# Reading a nanobody interface, one mutation at a time

The target, a transcriptional regulator from Ignatzschineria (possibly just one domain of it): MEKEYLLKAIDVAGGQSQLASALSIKQGHVAMWVHRDKKAPPAEYVLKIEELTGISRHKLRPDVFGEEERGLNDRHD

The starting binder, a nanobody of 121 residues: QVQLVESGGGLVQAGGSLRLSCTASGYTSGIGRMAWYRQAPGKERELVAAILINGTANYADSVKGRFTISRDNTKNTVSLQMDSLKPEDTAVYYCNARRYDYDSDKVLSFWGQGTQVTVSS

Modelled complex:
Amino acid sequence: MEKEYLLKAIDVAGGQSQLASALSIKQGHVAMWVHRDKKAPPAEYVLKIEELTGISRHKLRPDVFGEEERGLNDRHD
Amino acid sequence: QVQLVESGGGLVQAGGSLRLSCTASGYTSGIGRMAWYRQAPGKERELVAAILINGTANYADSVKGRFTISRDNTKNTVSLQMDSLKPEDTAVYYCNARRYDYDSDKVLSFWGQGTQVTVSS
């Protein structure tokens, strides 16, 4: 049902160890996130994962950040 | 989708330096990881260095302290500064980019044609 965007972020970063290192956490923490039913990262890491991989906060945790809306996310432009 | 064009390879004496460059064009929005791999004759392709969007980089142990990877997200360019070159660094060096593609729901991987680096003793 939900696309597993955490798995895509891990793939983009080059693996669980690589993502964990970039987040300054242990690989086992990332492995635990993958074993969750929804395979979603904790909310506090979502912005950093987006910064590292380009996968949107709105895809990683729509329950926290909502669905992506035009305009609000384009303020830099 | 994404085209990668490499430059900067060549012949250099041991102890010398080279700078490789690779520019991405096409659908470059959302390129998350850029990397350099190398392949010597009779060996498997190996990761040399990789860099994420925010500049976080990692290196193979064999090149740490000698090679520096950098990227310019405005130009979609990744560079590899190679110092203190050794004959063991002789290989074809390949530029690689990864991006998540929302339409296909896949992480796509793109490769350049490779550039030869030859380090003479």

## The site

The nanobody sits against a mostly helical surface. Its CDR2 loop covers the target's A13, A22, E51, L52 and T53. CDR3 lies along the target's Y5, K8, D11 and V12 and reaches I55, S56 and K59, while the binder's R33, in CDR1, rests on the target's V12. Positions are counted straight along each chain, with no antibody numbering scheme.

All structures and binding effects described here are predictions, and none has been measured. Each mutant is made from the best design so far and compared with it.

## CDR2 and the body of CDR3

What happens when L becomes K at binder position 52, in CDR2? The mutant is predicted to bind far more weakly, and the starting design stays. The original L lies against the target's A13 and L52, whereas K yields no reliable model of the complex. A likely reason is the cost of burying a charge against nonpolar side chains.

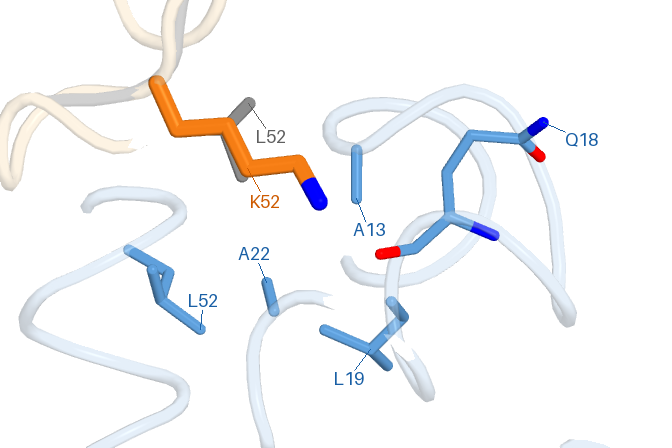
L to K at position 52, overlaid on the earlier design's pose near target A13, Q18, L19, A22 and L52, with the old side chain gray, the new one orange and target residues blue. These views use one predicted model apiece and draw its polar contacts as dashes; a bond that most other predictions lack is treated as absent in the text.

How does R to W at position 99, in CDR3, fare? It is superior by the score and is carried forward. Both side chains only graze the target's V12, so direct contact does not explain the gain. Nearby, the binder's R33 picks up the target's A13 and G14, and its R98 settles against V12, while its D105 leaves the target's K3. W may act indirectly, by shaping the loops.

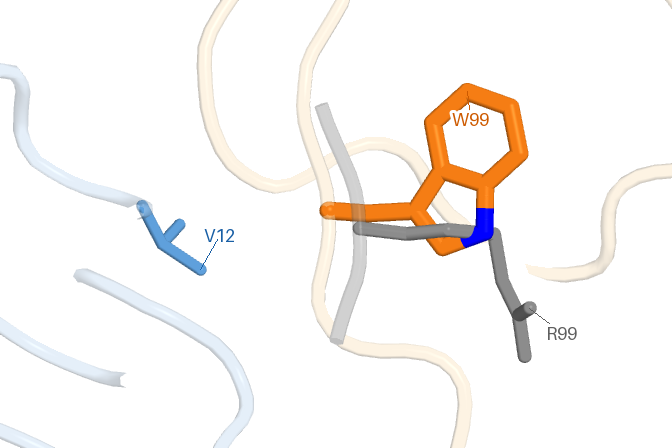
R to W at position 99, beside target V12.

What does Y to V at position 100, the next CDR3 residue, do? The score is about level, and Y stays. The ring touches the target's Y5, K8 and I55, and the smaller V keeps only K8 and I55. Reaching Y5 from here seems to add little.

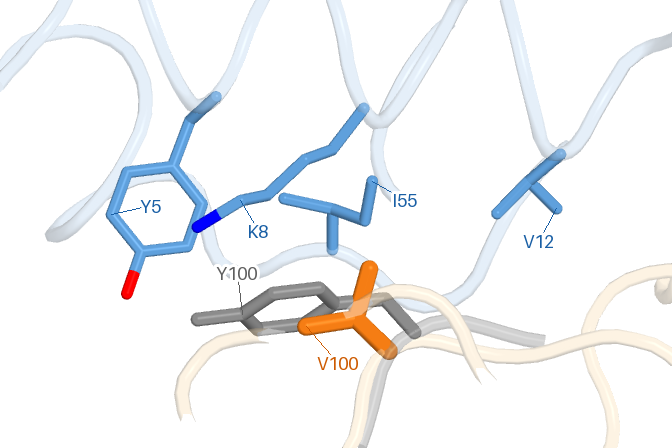
Y to V at position 100, with target Y5, K8, V12 and I55.

## Position 52 and the tip of CDR3

How does the design respond to L to Y at binder position 52? It is predicted to bind more tightly and becomes the best design so far. Y keeps the contacts with the target's A13 and L52 and extends to A22. Alanines leave room on a helix surface, which a broad ring can plausibly fill. The binder's N54 also gains a backbone hydrogen bond with the target's E51 and rests on its L52, although the binder's R33 loses G14.

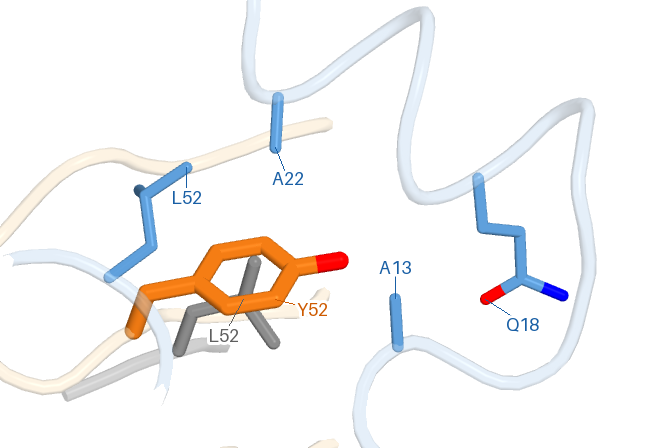
L to Y at position 52, among target A13, Q18, A22 and L52.

What about Y to M at position 52? This mutant is inferior by the score, so Y is retained. M touches the target's A13 and L52 but, like the original L, misses A22. The binder's I53 also loses the target's T53, and its N54 exchanges the backbone-to-backbone bond with E51 for a different hydrogen bond to that residue. A flexible nonpolar chain apparently fills this space less well than a ring.

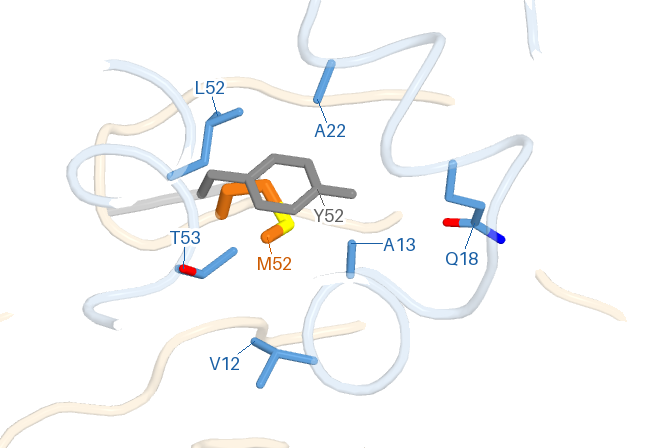
Y to M at position 52, with target V12, A13, Q18, A22, L52 and T53.

What follows from D to Y at position 103, in CDR3? Predicted binding is essentially unchanged, and the mutation is not kept. D has no lasting contact with the target, while Y forms a hydrogen bond to the target's D74. That residue lies near the chain's end, outside the main site, where an exposed bond may be worth little.

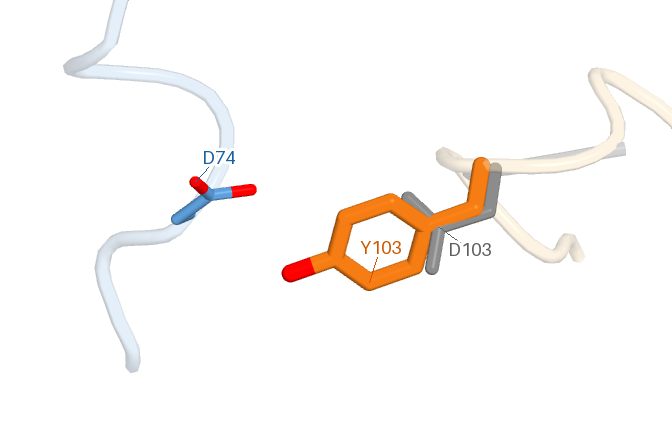
D to Y at position 103, with target D74.

What is the effect of Y to K at position 52? Much weaker binding is predicted, and Y remains. The ring's contacts with the target's A13, A22 and L52 give way to a complex that cannot be placed with confidence. K has now had this effect in place of both L and Y, which supports the idea that the patch rejects a positive charge.

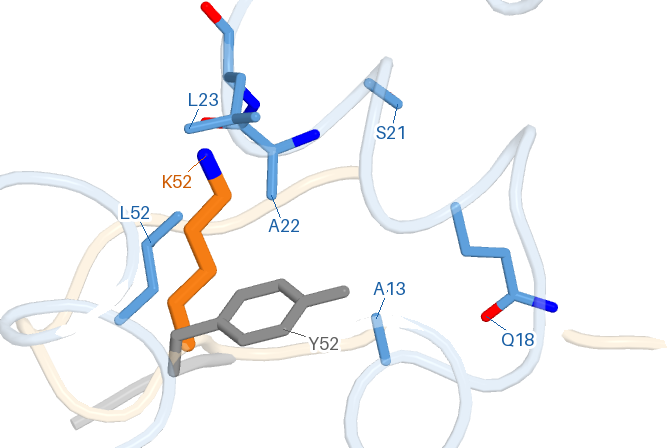
Y to K at position 52, overlaid on the earlier design's pose near target A13, Q18, S21, A22, L23 and L52.

## Around the target's D11 and A22

How does R to F at position 98, in CDR3, compare? The mutant is predicted to bind more weakly and is set aside. R forms a salt bridge with the target's D11, donates hydrogen bonds to the backbone of D11 and V12, and lies against V12. F keeps only the nonpolar contact with V12. The binder's Y52 and Y102 gain hydrogen bonds to the target's backbone, but these apparently do not make up for the polar contacts lost.

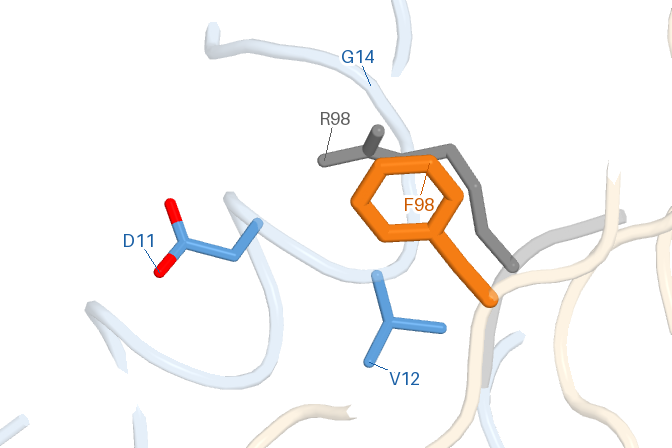
R to F at position 98, facing target D11, V12 and G14.

What comes of Y to F at position 52? Tighter binding is predicted, and this is now the best design so far. F covers the same target residues, A13, A22 and L52, so the ring seems to be what counts. Removing the hydroxyl may spare the cost of burying a polar group. The binder also gains hydrogen bonds from N58 to the backbone of the target's Q18, and from Y102 to that of S56.

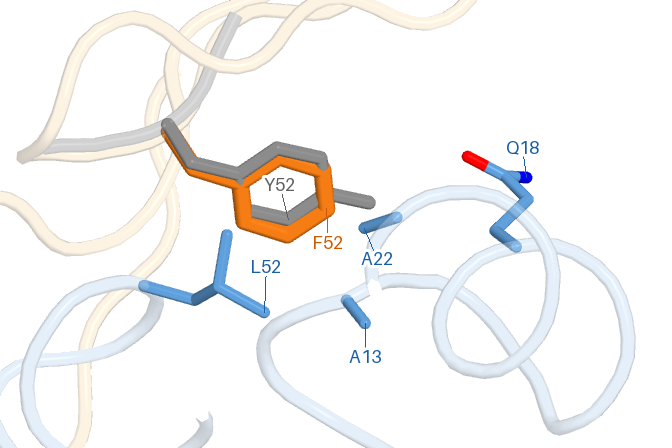
Y to F at position 52, among target A13, Q18, A22 and L52.

With F52 in place, what does D to Y at position 103 do? The score hardly moves, and D stays. This time neither side chain holds a contact with the target. The earlier bond to D74 does not recur, suggesting that it was incidental.

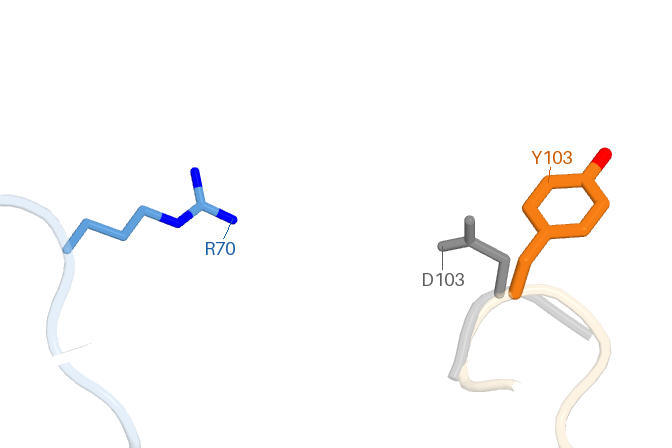
D to Y at position 103, with target R70.

## Beside the target's T53 and I55

What does I to V at position 53, in CDR2, change? The result is inferior by the score, and I is kept. I rests on the target's L52 and T53, and its backbone is hydrogen bonded to that of L52. V, one carbon smaller, merely brushes the target's E51 and L52. The backbone bond disappears, as does the one between the binder's N54 and the target's E51, although new hydrogen bonds form from the binder's N54, Y102 and D105. The fuller side chain probably holds CDR2 where the two backbones can pair.

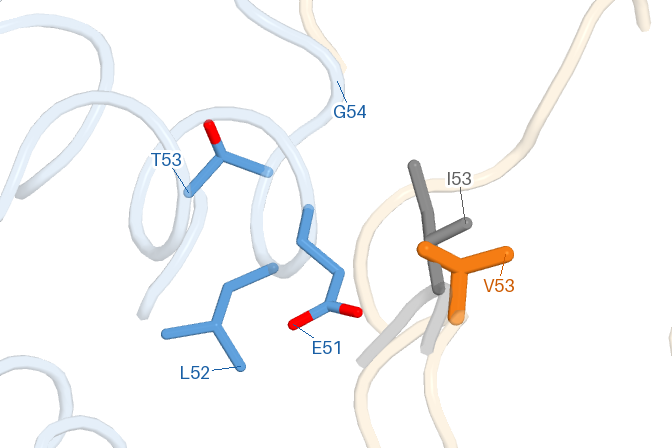
I to V at position 53, with target E51, L52, T53 and G54.

How does Y to V at position 100 fare alongside F52? The two designs are about equal by the score, so Y stays. V again keeps the target's K8 and I55 and gives up Y5. Here the binder's D105 takes up contact with Y5, including a hydrogen bond, and forms a salt bridge with the target's K59, which may offset the loss.

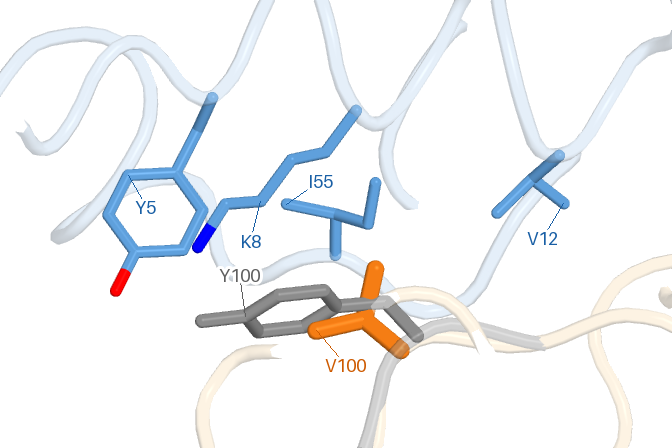
Y to V at position 100, with target Y5, K8, V12 and I55.

## CDR1 and the base of CDR3

What happens with I to K at position 31, in CDR1? Predicted binding stays much the same, and the mutation is dropped. Neither residue makes steady contact with the target, which is probably why a charge is tolerated here. Elsewhere, the binder's R98 lies closer against the target's D11 and V12, and its Y100 touches K59, with no evident benefit.

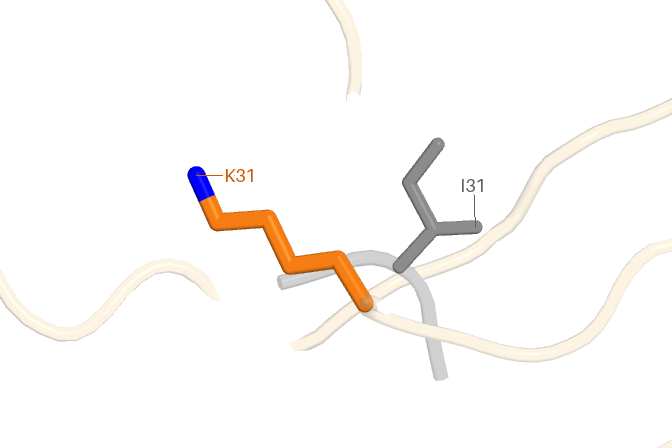
I to K at position 31, with no target residue near enough to be drawn.

What about R to N at position 98? The mutant is on a par by the score, and R remains. N gives up the salt bridge with the target's D11 but keeps a hydrogen bond to its backbone, and it adds both a backbone bond and packing at V12. Several hydrogen bonds shift elsewhere too. Set beside the result for F, this suggests that donating to the target's backbone matters more than carrying a charge.

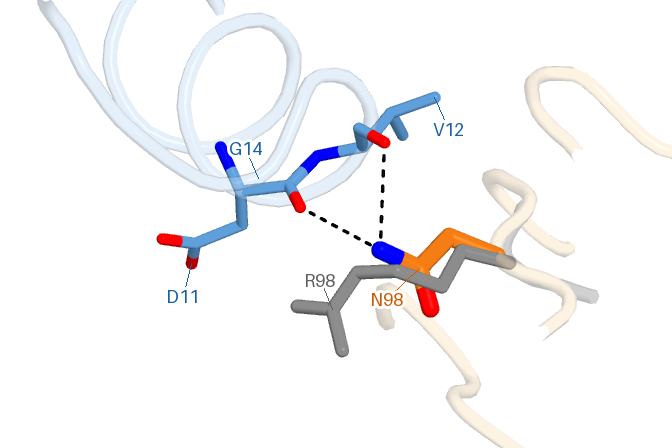
R to N at position 98, facing target D11, V12 and G14.

How does R to K at position 98 compare? No appreciable difference in binding is predicted, so R is retained. K preserves the salt bridge and the backbone hydrogen bond with the target's D11, and it lies against D11 and V12. The binder's D105 also gains a salt bridge with the target's K3. R, N and K all donate to the D11 backbone, which the F side chain cannot do.

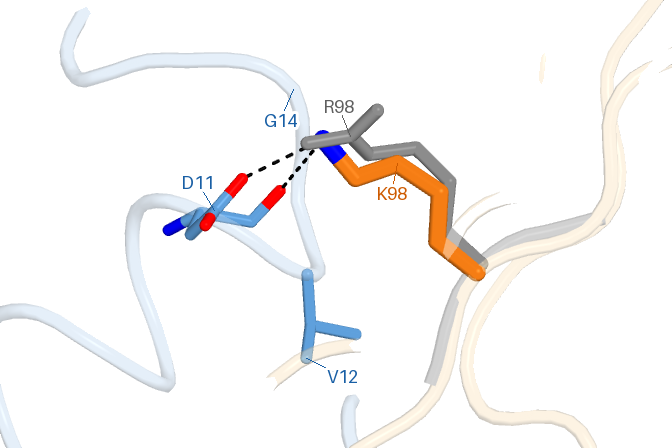
R to K at position 98, facing target D11, V12 and G14.

What does G to P at position 32, in CDR1, do? The mutant is predicted to bind more weakly and is not carried forward. G skims the target's V12, L52 and T53, while P presses on T53. However, the binder's R33 loses the target's V12, and its I53 loses both packing and the backbone bond with the target's L52. The bulk or rigid backbone of P probably displaces these neighbours.

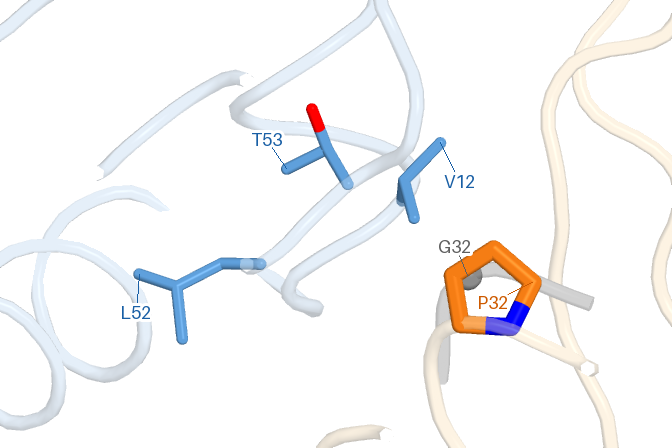
G to P at position 32, with target V12, L52 and T53.

## The assembled interface

The best design overall differs from the start by R to W at position 99 and L to F at position 52, the latter reached by way of Y. It is predicted to bind far more tightly than the starting nanobody, and its interface is modelled with confidence.

Its sequence: QVQLVESGGGLVQAGGSLRLSCTASGYTSGIGRMAWYRQAPGKERELVAAIFINGTANYADSVKGRFTISRDNTKNTVSLQMDSLKPEDTAVYYCNARWYDYDSDKVLSFWGQGTQVTVSS

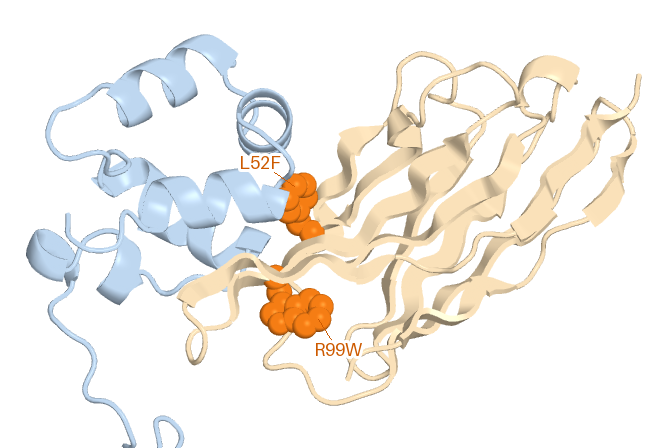
The whole final complex, with the target pale blue, the binder pale orange and the side chains that differ from the start as orange spheres.

## What this target wants

The predictions favor an aromatic ring at binder position 52, spanning the target's A13, A22 and L52. F does best, followed by Y, while L and M do less well. They also favor I at position 53 and G at position 32, which appear to let the CDR2 backbone pair with the target's E51 and L52.

In CDR3, they favor a side chain at position 98 that donates a hydrogen bond to the backbone of the target's D11, with R, K and N about equal. W is preferred to R at position 99, probably for indirect reasons. Position 100 accepts Y or V against the target's K8 and I55, and the changes tried at 31 and 103 make little difference. The binder's R33, N54, T56, N58, Y102, D105 and V107, along with framework L47, also contact the target, but their preferences are untested.

The predictions weigh most heavily against K at position 52, and also against V at 53, F at 98 and P at 32.